The starting design is a 63-residue minibinder whose two helices, joined by a loop, lie along the helical surface of the flagellar protein FlgN from Bacillaceae.

Target sequence: MSAETLINNLTRQYQLHESLLKNAVKKTEVLKKGDVDSLQEIMREEQKLTTTITMMEDERQTVAKAFLKKNWDGQITIADCIAAANPEAAETLKALQEQLITVIERLQNQNDLNKQLIYQSLQYVNMNLDLLQPEKETAAYGRPDEKKQPKPNKSFFDSKA

Starting binder: MDLIELIEEELKKVEKSLKEKDYVSFNSPGSWVDYIKRQQKQDEQALIVFKLFKKLLEEIKKQ

Predicted structure:
């Protein structure tokens, strides 16, 4: 089993993760707008990419087991393959590993940003709920001072126009 | 019992889910696959928030 098959698999996995990152960047703008239809479209694309990456990773495990000629009890890492490869293949695999880690780190950072945007949207919804039910939350704000309730003059019955 | 109460209950569940940490392990591509699968949960939370907000605006319009 040649290292070339493993290298090709990882190159494809890198490209797929780059596509995930591109989608995560687009999602940031969609989340700012609260655009449900665009978000659902991004989710469908992410599902396709995730399915493909899962298949490629299953293939990598099979190829890596054949490459190492061992029956492993767990997942075979890229580091395991690097350690077993000839020097030229090991150098290429190491470069791919670094590229993959970099794109995964960027993906994590973008997803964390997107998570914060979702949280901000949730807080906005909560604020609007509080405005709809002011009497329910009177204990939440300890400010007794404001005329949060219309005075007698604000009674509709007293608005003799 | 009413729509606003249901919205409040759903938002509390979403808030709890969003506070959960979700770190990726860089040890192996298998760990990365698990991470990307979990991100679908985050997208679902966003969808819930936006749909609940839309329902809230409809309720305001009725009242």
């Amino acid at each position: 089993m040649s290292a070339e098959t493993l290298i090709n698999n990882l190159t494809r996995q890198y490209q797929l993760h780059e596509s995930l990152l591109k989608n995560a960047v687009k999602k940031t703008e969609v989340l700012k707008k609260g655009d449900v239809d665009s978000l659902q479209e991004i989710m469908r694309e992410e599902q396709k990419l995730t399915t493909t990456i899962t298949m490629m990773e299953d293939e990598r495990q099979t190829v890596a087991k054949a490459f190492l000629k061992k029956n492993w009890d767990g997942q075979i890492t890229i580091a395991d393959c690097i350690a077993a490869a000839n020097p030229e293949a090991a150098e290429t695999l190491k470069a791919l590993q670094e590229q993959l880690i970099t794109v995964i780190e960027r993906l994590q950072n973008q997803n964390d940003l997107n998570k914060q945007l979702i949280y901000q949207s949730l807080q906005y919804v909560n604020m609007n709920l509080d405005l709809l039910q002011p009497e329910k939350e009177t204990a939440a704000y300890g400010r007794p001072d404001e005329k949060k309730q219309p005075k007698p003059n604000k009674s509709f019955f007293d608005s003799k126009a | 019992m009413d729509l606003i109460e249901l919205i409040e209950e759903e938002l509390k569940k979403v808030e709890k889910s969003l506070k959960e940490k979700d770190y990726v392990s860089f040890n192996s591509p298998g760990s990365w696959v698990d991470y990307i699968k979990r991100q679908q949960k985050q997208d679902e939370q966003a969808l819930i928030v936006f749909k609940l907000f839309k329902k809230l605006l409809e309720e305001i319009k009725k009242q």

The binder's first helix runs along target L122, V125 and L129, and its loop sets F26 against target I104. The second helix makes most of the contacts, from P29 beside target R60 and I78, through a partly polar middle, to F50 and F53 on a largely hydrophobic surface. All structures and binding outcomes here come from a prediction model rather than from experiments. Each trial changes the binder and is compared with the baseline, the best design up to that point.

## Trial 1: D43E, L47G, V49W

Together, D43E, L47G and V49W are predicted to be deleterious. In the second helix, E43 keeps the salt bridge to target K27, but G47 gives up leucine's contacts with target L39, Q40 and M43, and W49 only grazes target L122. Lost packing is a plausible cause, though no single change can be blamed.

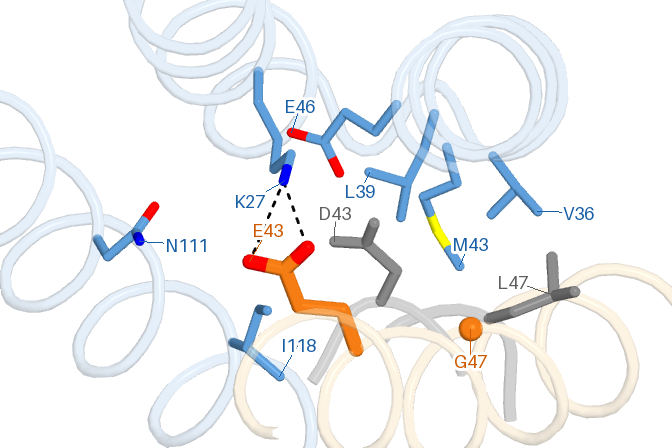
D43E and L47G near target K27, V36, L39 and M43, with old side chains gray, new ones orange and target residues blue. These views use one predicted model apiece and draw its polar contacts as dashes; the text follows the consensus of the predictions, so the two can differ.

## Trial 2: P29A

P29A scores far below the baseline. At the start of the second helix, proline rests against target R60 and I78, whereas alanine meets target E57 instead. The rigid ring probably both fills this spot and sets up the helix.

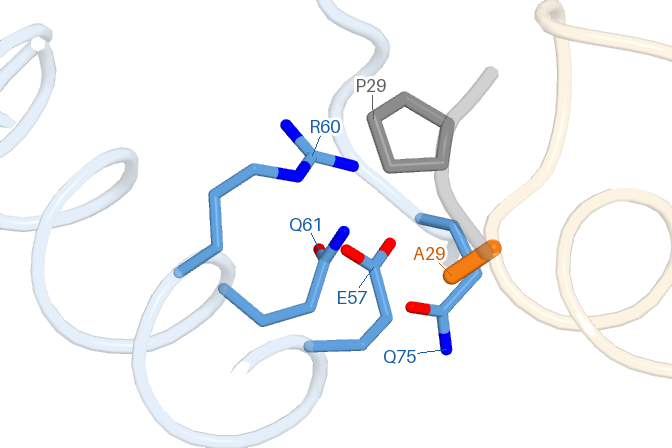
P29A near target E57 and R60, with the old binder overlaid on the new pose.

## Trial 3: I36L

The predicted effect of I36L is positive, and it joins the baseline. Leucine, in the second helix, keeps target L20 but lets go of T50 and I53, while binder W32 gains a hydrogen bond to target H17. The benefit may come from how the neighbors settle, since residue 36 itself touches less.

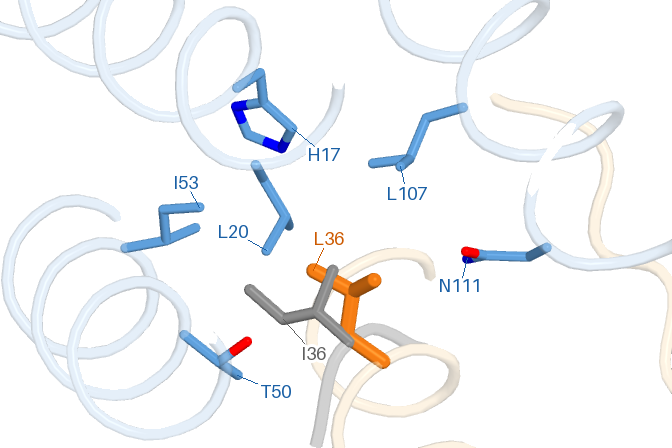
I36L among target H17, L20, T50 and I53.

## Trial 4: I7Y

With I7Y, the design is less likely to bind, by the model. This first-helix position keeps target L129 and adds V125, but binder I4 loses L129. The larger ring may be displacing its neighbor.

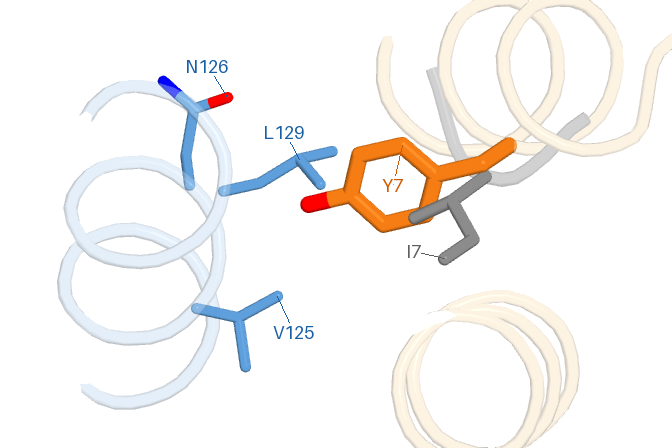
I7Y beside target V125 and L129.

## Trial 5: V49F

V49F has a negative predicted effect. Phenylalanine extends valine's contact with target L122 to V125, but the adjacent binder F50 loses L122. Extra bulk here seems to compete with existing packing.

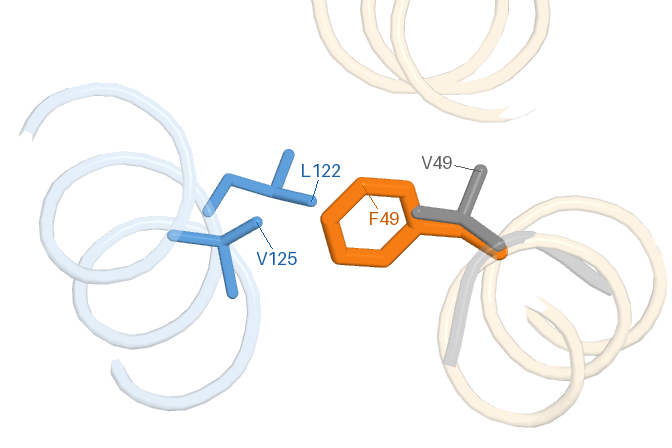
V49F beside target L122 and V125.

## Trial 6: K51E

K51E is predicted to be deleterious. Lysine in the second helix hydrogen-bonds to target Q40, while glutamate finds no lasting partner. Losing that long hydrogen-bond donor likely accounts for the drop.

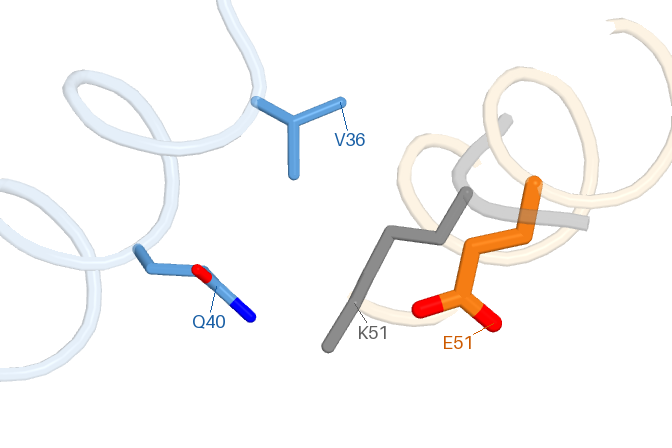
K51E near target V36 and Q40.

## Trial 7: G30T, L36Q, Q40D

The combination of G30T, L36Q and Q40D scores above the baseline, and all three are carried forward. Where glycine only brushed the target, T30 hydrogen-bonds to target E57 and touches Q75. Q36 retains target L20 and adds T50. D40 keeps a hydrogen bond to target T50, though it loses Q47 and sits near the like-charged E46. Polar side chains appear to suit this stretch, but the trial cannot divide the credit.

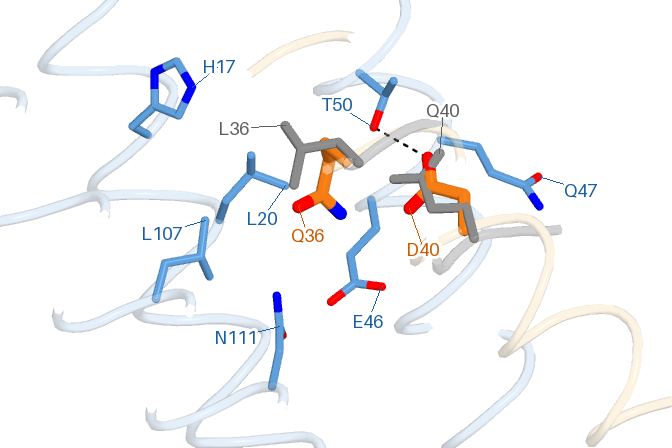
L36Q and Q40D near target L20, E46, Q47 and T50.

## Trial 8: P29G

P29G makes binding much less likely, by the model. Proline's firm contact with target R60 and I78 gives way to glancing touches around E57, R60 and T77. Like alanine, glycine lacks the ring, which supports a need for its shape and rigidity.

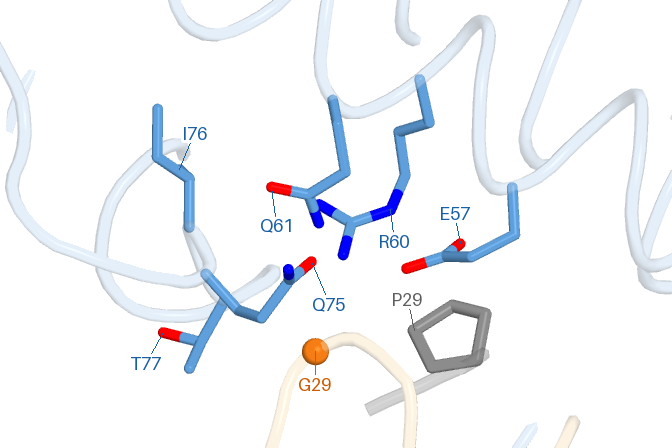
P29G near target E57, R60 and T77, with the old binder overlaid on the new pose.

## Trial 9: I7Q, S28D, D43E

For I7Q, S28D and D43E together, the predicted effect is negative. Q7 still touches target L129, and E43 still pairs with target K27. In the loop, D28 trades serine's hydrogen bond to target Q75 for a place near the acidic E57. Repulsion is a reasonable suspect, although it is not tested alone.

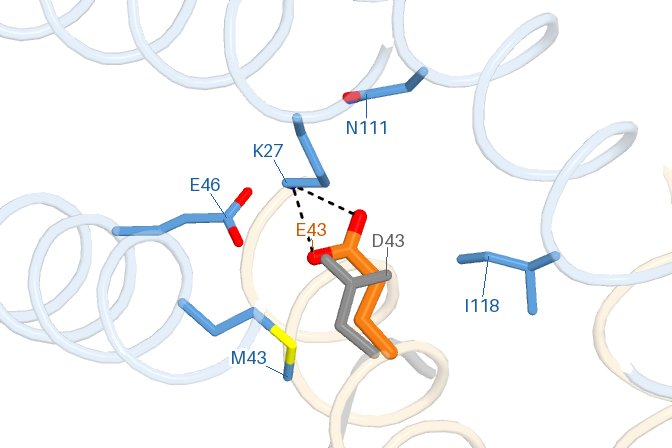
D43E beside target K27, M43 and E46.

## Trial 10: F26L

F26L scores below the baseline. Both side chains reach from the loop to target I101, I104 and E105, so the local contacts do not explain the result. The broader aromatic ring may simply cover this patch better.

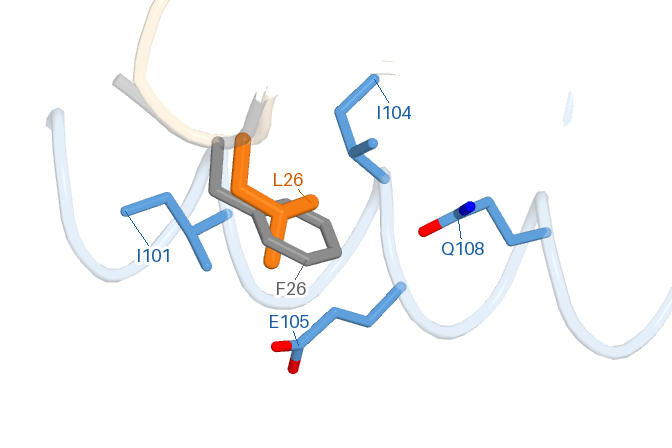
F26L against target I101, I104 and E105.

## Trial 11: Y35Q, Q36H, K54L

Y35Q, Q36H and K54L are predicted to be neutral as a set, so the baseline stays. Q35 hydrogen-bonds to target Q108 in place of tyrosine's bond to N111, and H36 adds a hydrogen bond to target H17. L54 exchanges a salt bridge with target D37 for contact with V36. These gains and losses may cancel.

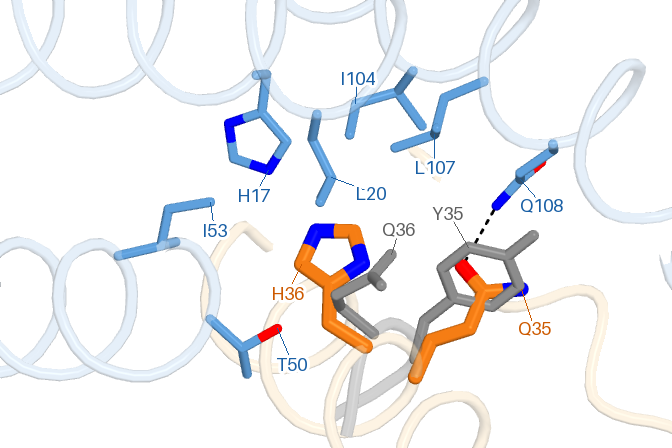
Q36H and Y35Q near target H17, L20, T50 and Q108.

## Trial 12: E8K, S28P, L56I

E8K, S28P and L56I together are predicted to be strongly deleterious. K8 turns a like-charge approach to target D130 into a salt bridge, and I56 adds target N128 and L129 to its contact with L132. However, P28 loses serine's hydrogen bond to target Q75, and the binder shifts its pose. Proline might distort the loop, but the cause is not isolated.

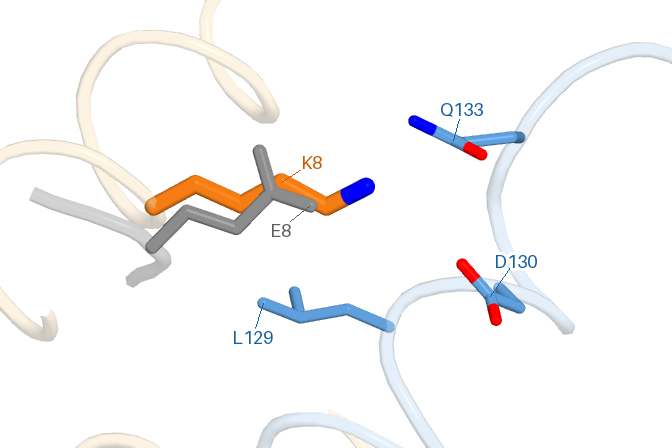
E8K near target L129, D130 and Q133, with the old binder overlaid on the new pose.

## Trial 13: Q36Y, D40E, V49A

The model finds the design with Q36Y, D40E and V49A less likely to bind. Y36 reaches further, to target H17, I53 and L107, while E40 moves its hydrogen bond from target T50 to Q47. A49 scarcely meets target L122, and binder T30 loses its backbone hydrogen bond to target E57. The wider reach of tyrosine apparently does not offset the losses.

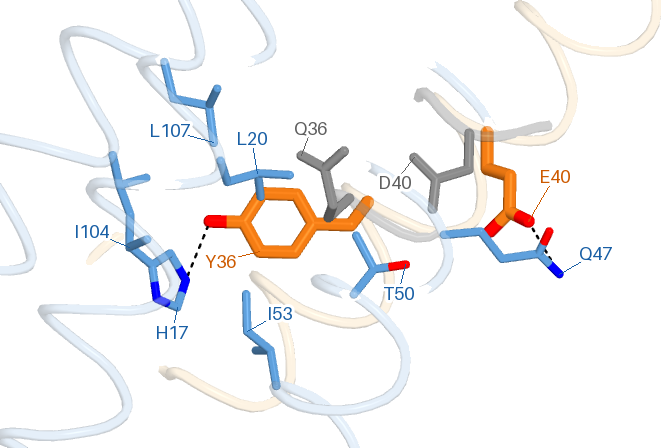
Q36Y and D40E near target H17, L20, Q47 and T50.

## Trial 14: I4F

I4F scores about level with the baseline and is not kept. Near the binder's N-terminus, phenylalanine holds on to target L129 and Q133 and adds L132. This edge of the interface seems to accept a larger side chain without rewarding it.

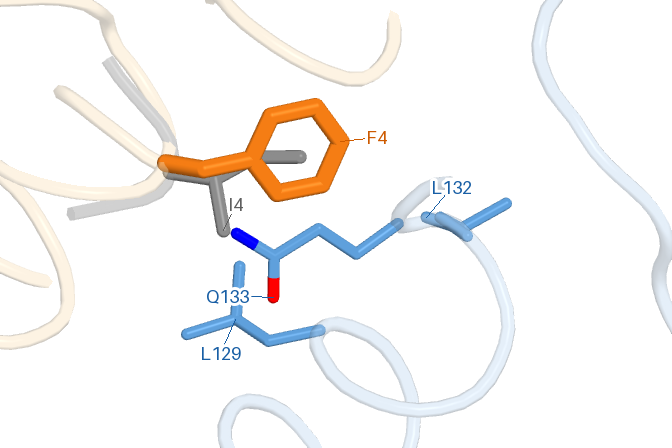
I4F beside target L129, L132 and Q133.

## Trial 15: K19M, D22E, P29T

The predicted effect of K19M, D22E and P29T is strongly negative. Residue 19 has no stable target contact either way, and E22 loses the loop's salt bridge to target K115. T29 hydrogen-bonds to target E57 and R60 but leaves I78. The result fits the earlier proline replacements, though the lost salt bridge may contribute.

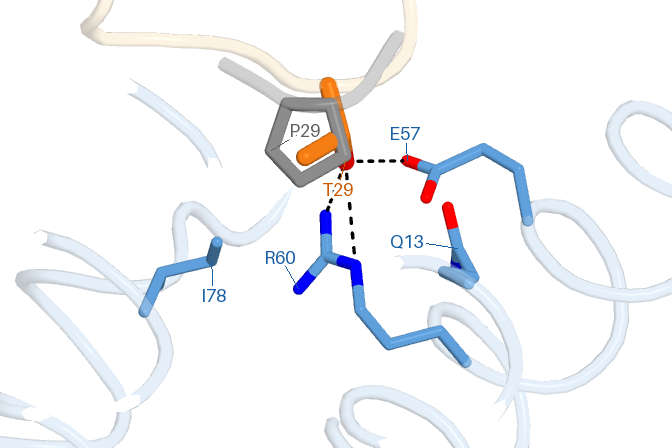
P29T near target E57, R60 and I78.

## Trial 16: F53L

F53L leaves the design less likely to bind, by the model. Late in the second helix, phenylalanine spans target Y124, V125 and N128, whereas leucine reaches only V125. This surface appears to need the ring's breadth.

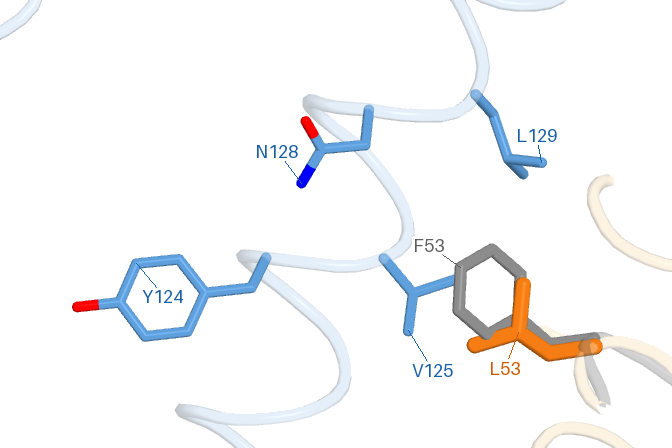
F53L beside target Y124, V125 and N128.

## Trial 17: Q36L

Q36L, which restores the earlier leucine, scores below the baseline. It keeps target L20 but swaps T50 for I53, and binder P29 and D22 lose target R60 and K115, respectively. With T30 and D40 present, glutamine is therefore favored, perhaps because it suits a site that is partly hydrophobic and partly polar.

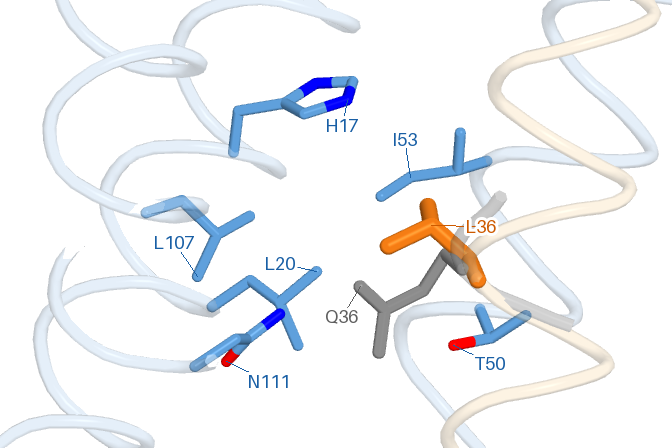
Q36L among target L20, T50 and I53.

## Trial 18: F50Q

F50Q is predicted to be highly deleterious. Phenylalanine bridges target V36 and L39 on one side and S121 and L122 on the other, while glutamine offers only a hydrogen bond to S121. That is probably poor compensation for vacating a hydrophobic site.

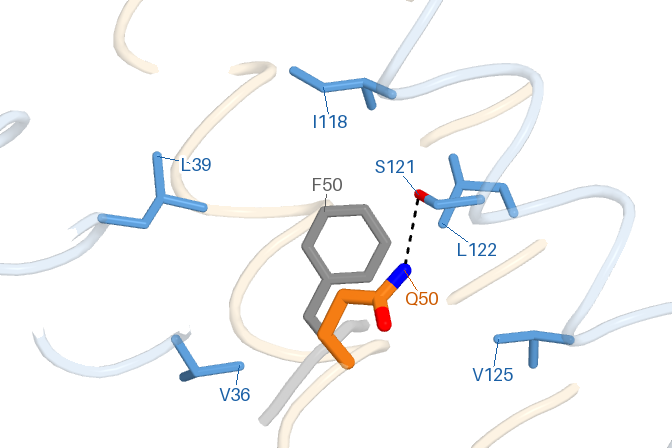
F50Q among target V36, L39, S121 and L122.

## The final design and what the predictions favor

The best design is the one from trial 7, which differs from the start by G30T, I36Q and Q40D. It scores far above the starting design, and its interface is modelled with confidence.

Final binder: MDLIELIEEELKKVEKSLKEKDYVSFNSPTSWVDYQKRQDKQDEQALIVFKLFKKLLEEIKKQ

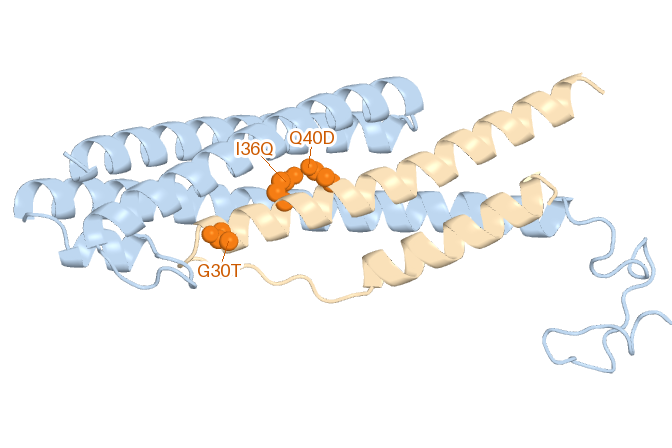
The final complex, with the target pale blue, the binder pale orange and side chains that differ from the start as orange spheres.

The predictions favor, above all, a binder with proline at 29 against target R60 and I78, and phenylalanine at 50 between target V36, L39 and L122. Phenylalanine also beats leucine at 26, over target I101 and I104, and at 53, over target Y124 and V125.

Between these anchors, the model prefers polar residues: T30 bonding to target E57, with Q36 and D40 around target T50. Of these, only Q36 has support from a single change. Lysine at 51 is worth keeping for target Q40. Binder S28, D22 and L47 are sensible to retain too, although they are only changed alongside other residues.

The predictions argue against replacing P29, making position 50 polar, putting an acid at 51, or crowding positions 7 and 49 with aromatic rings. Extra contacts alone are a poor guide on this target, since several larger side chains touch more of it without improving predicted binding.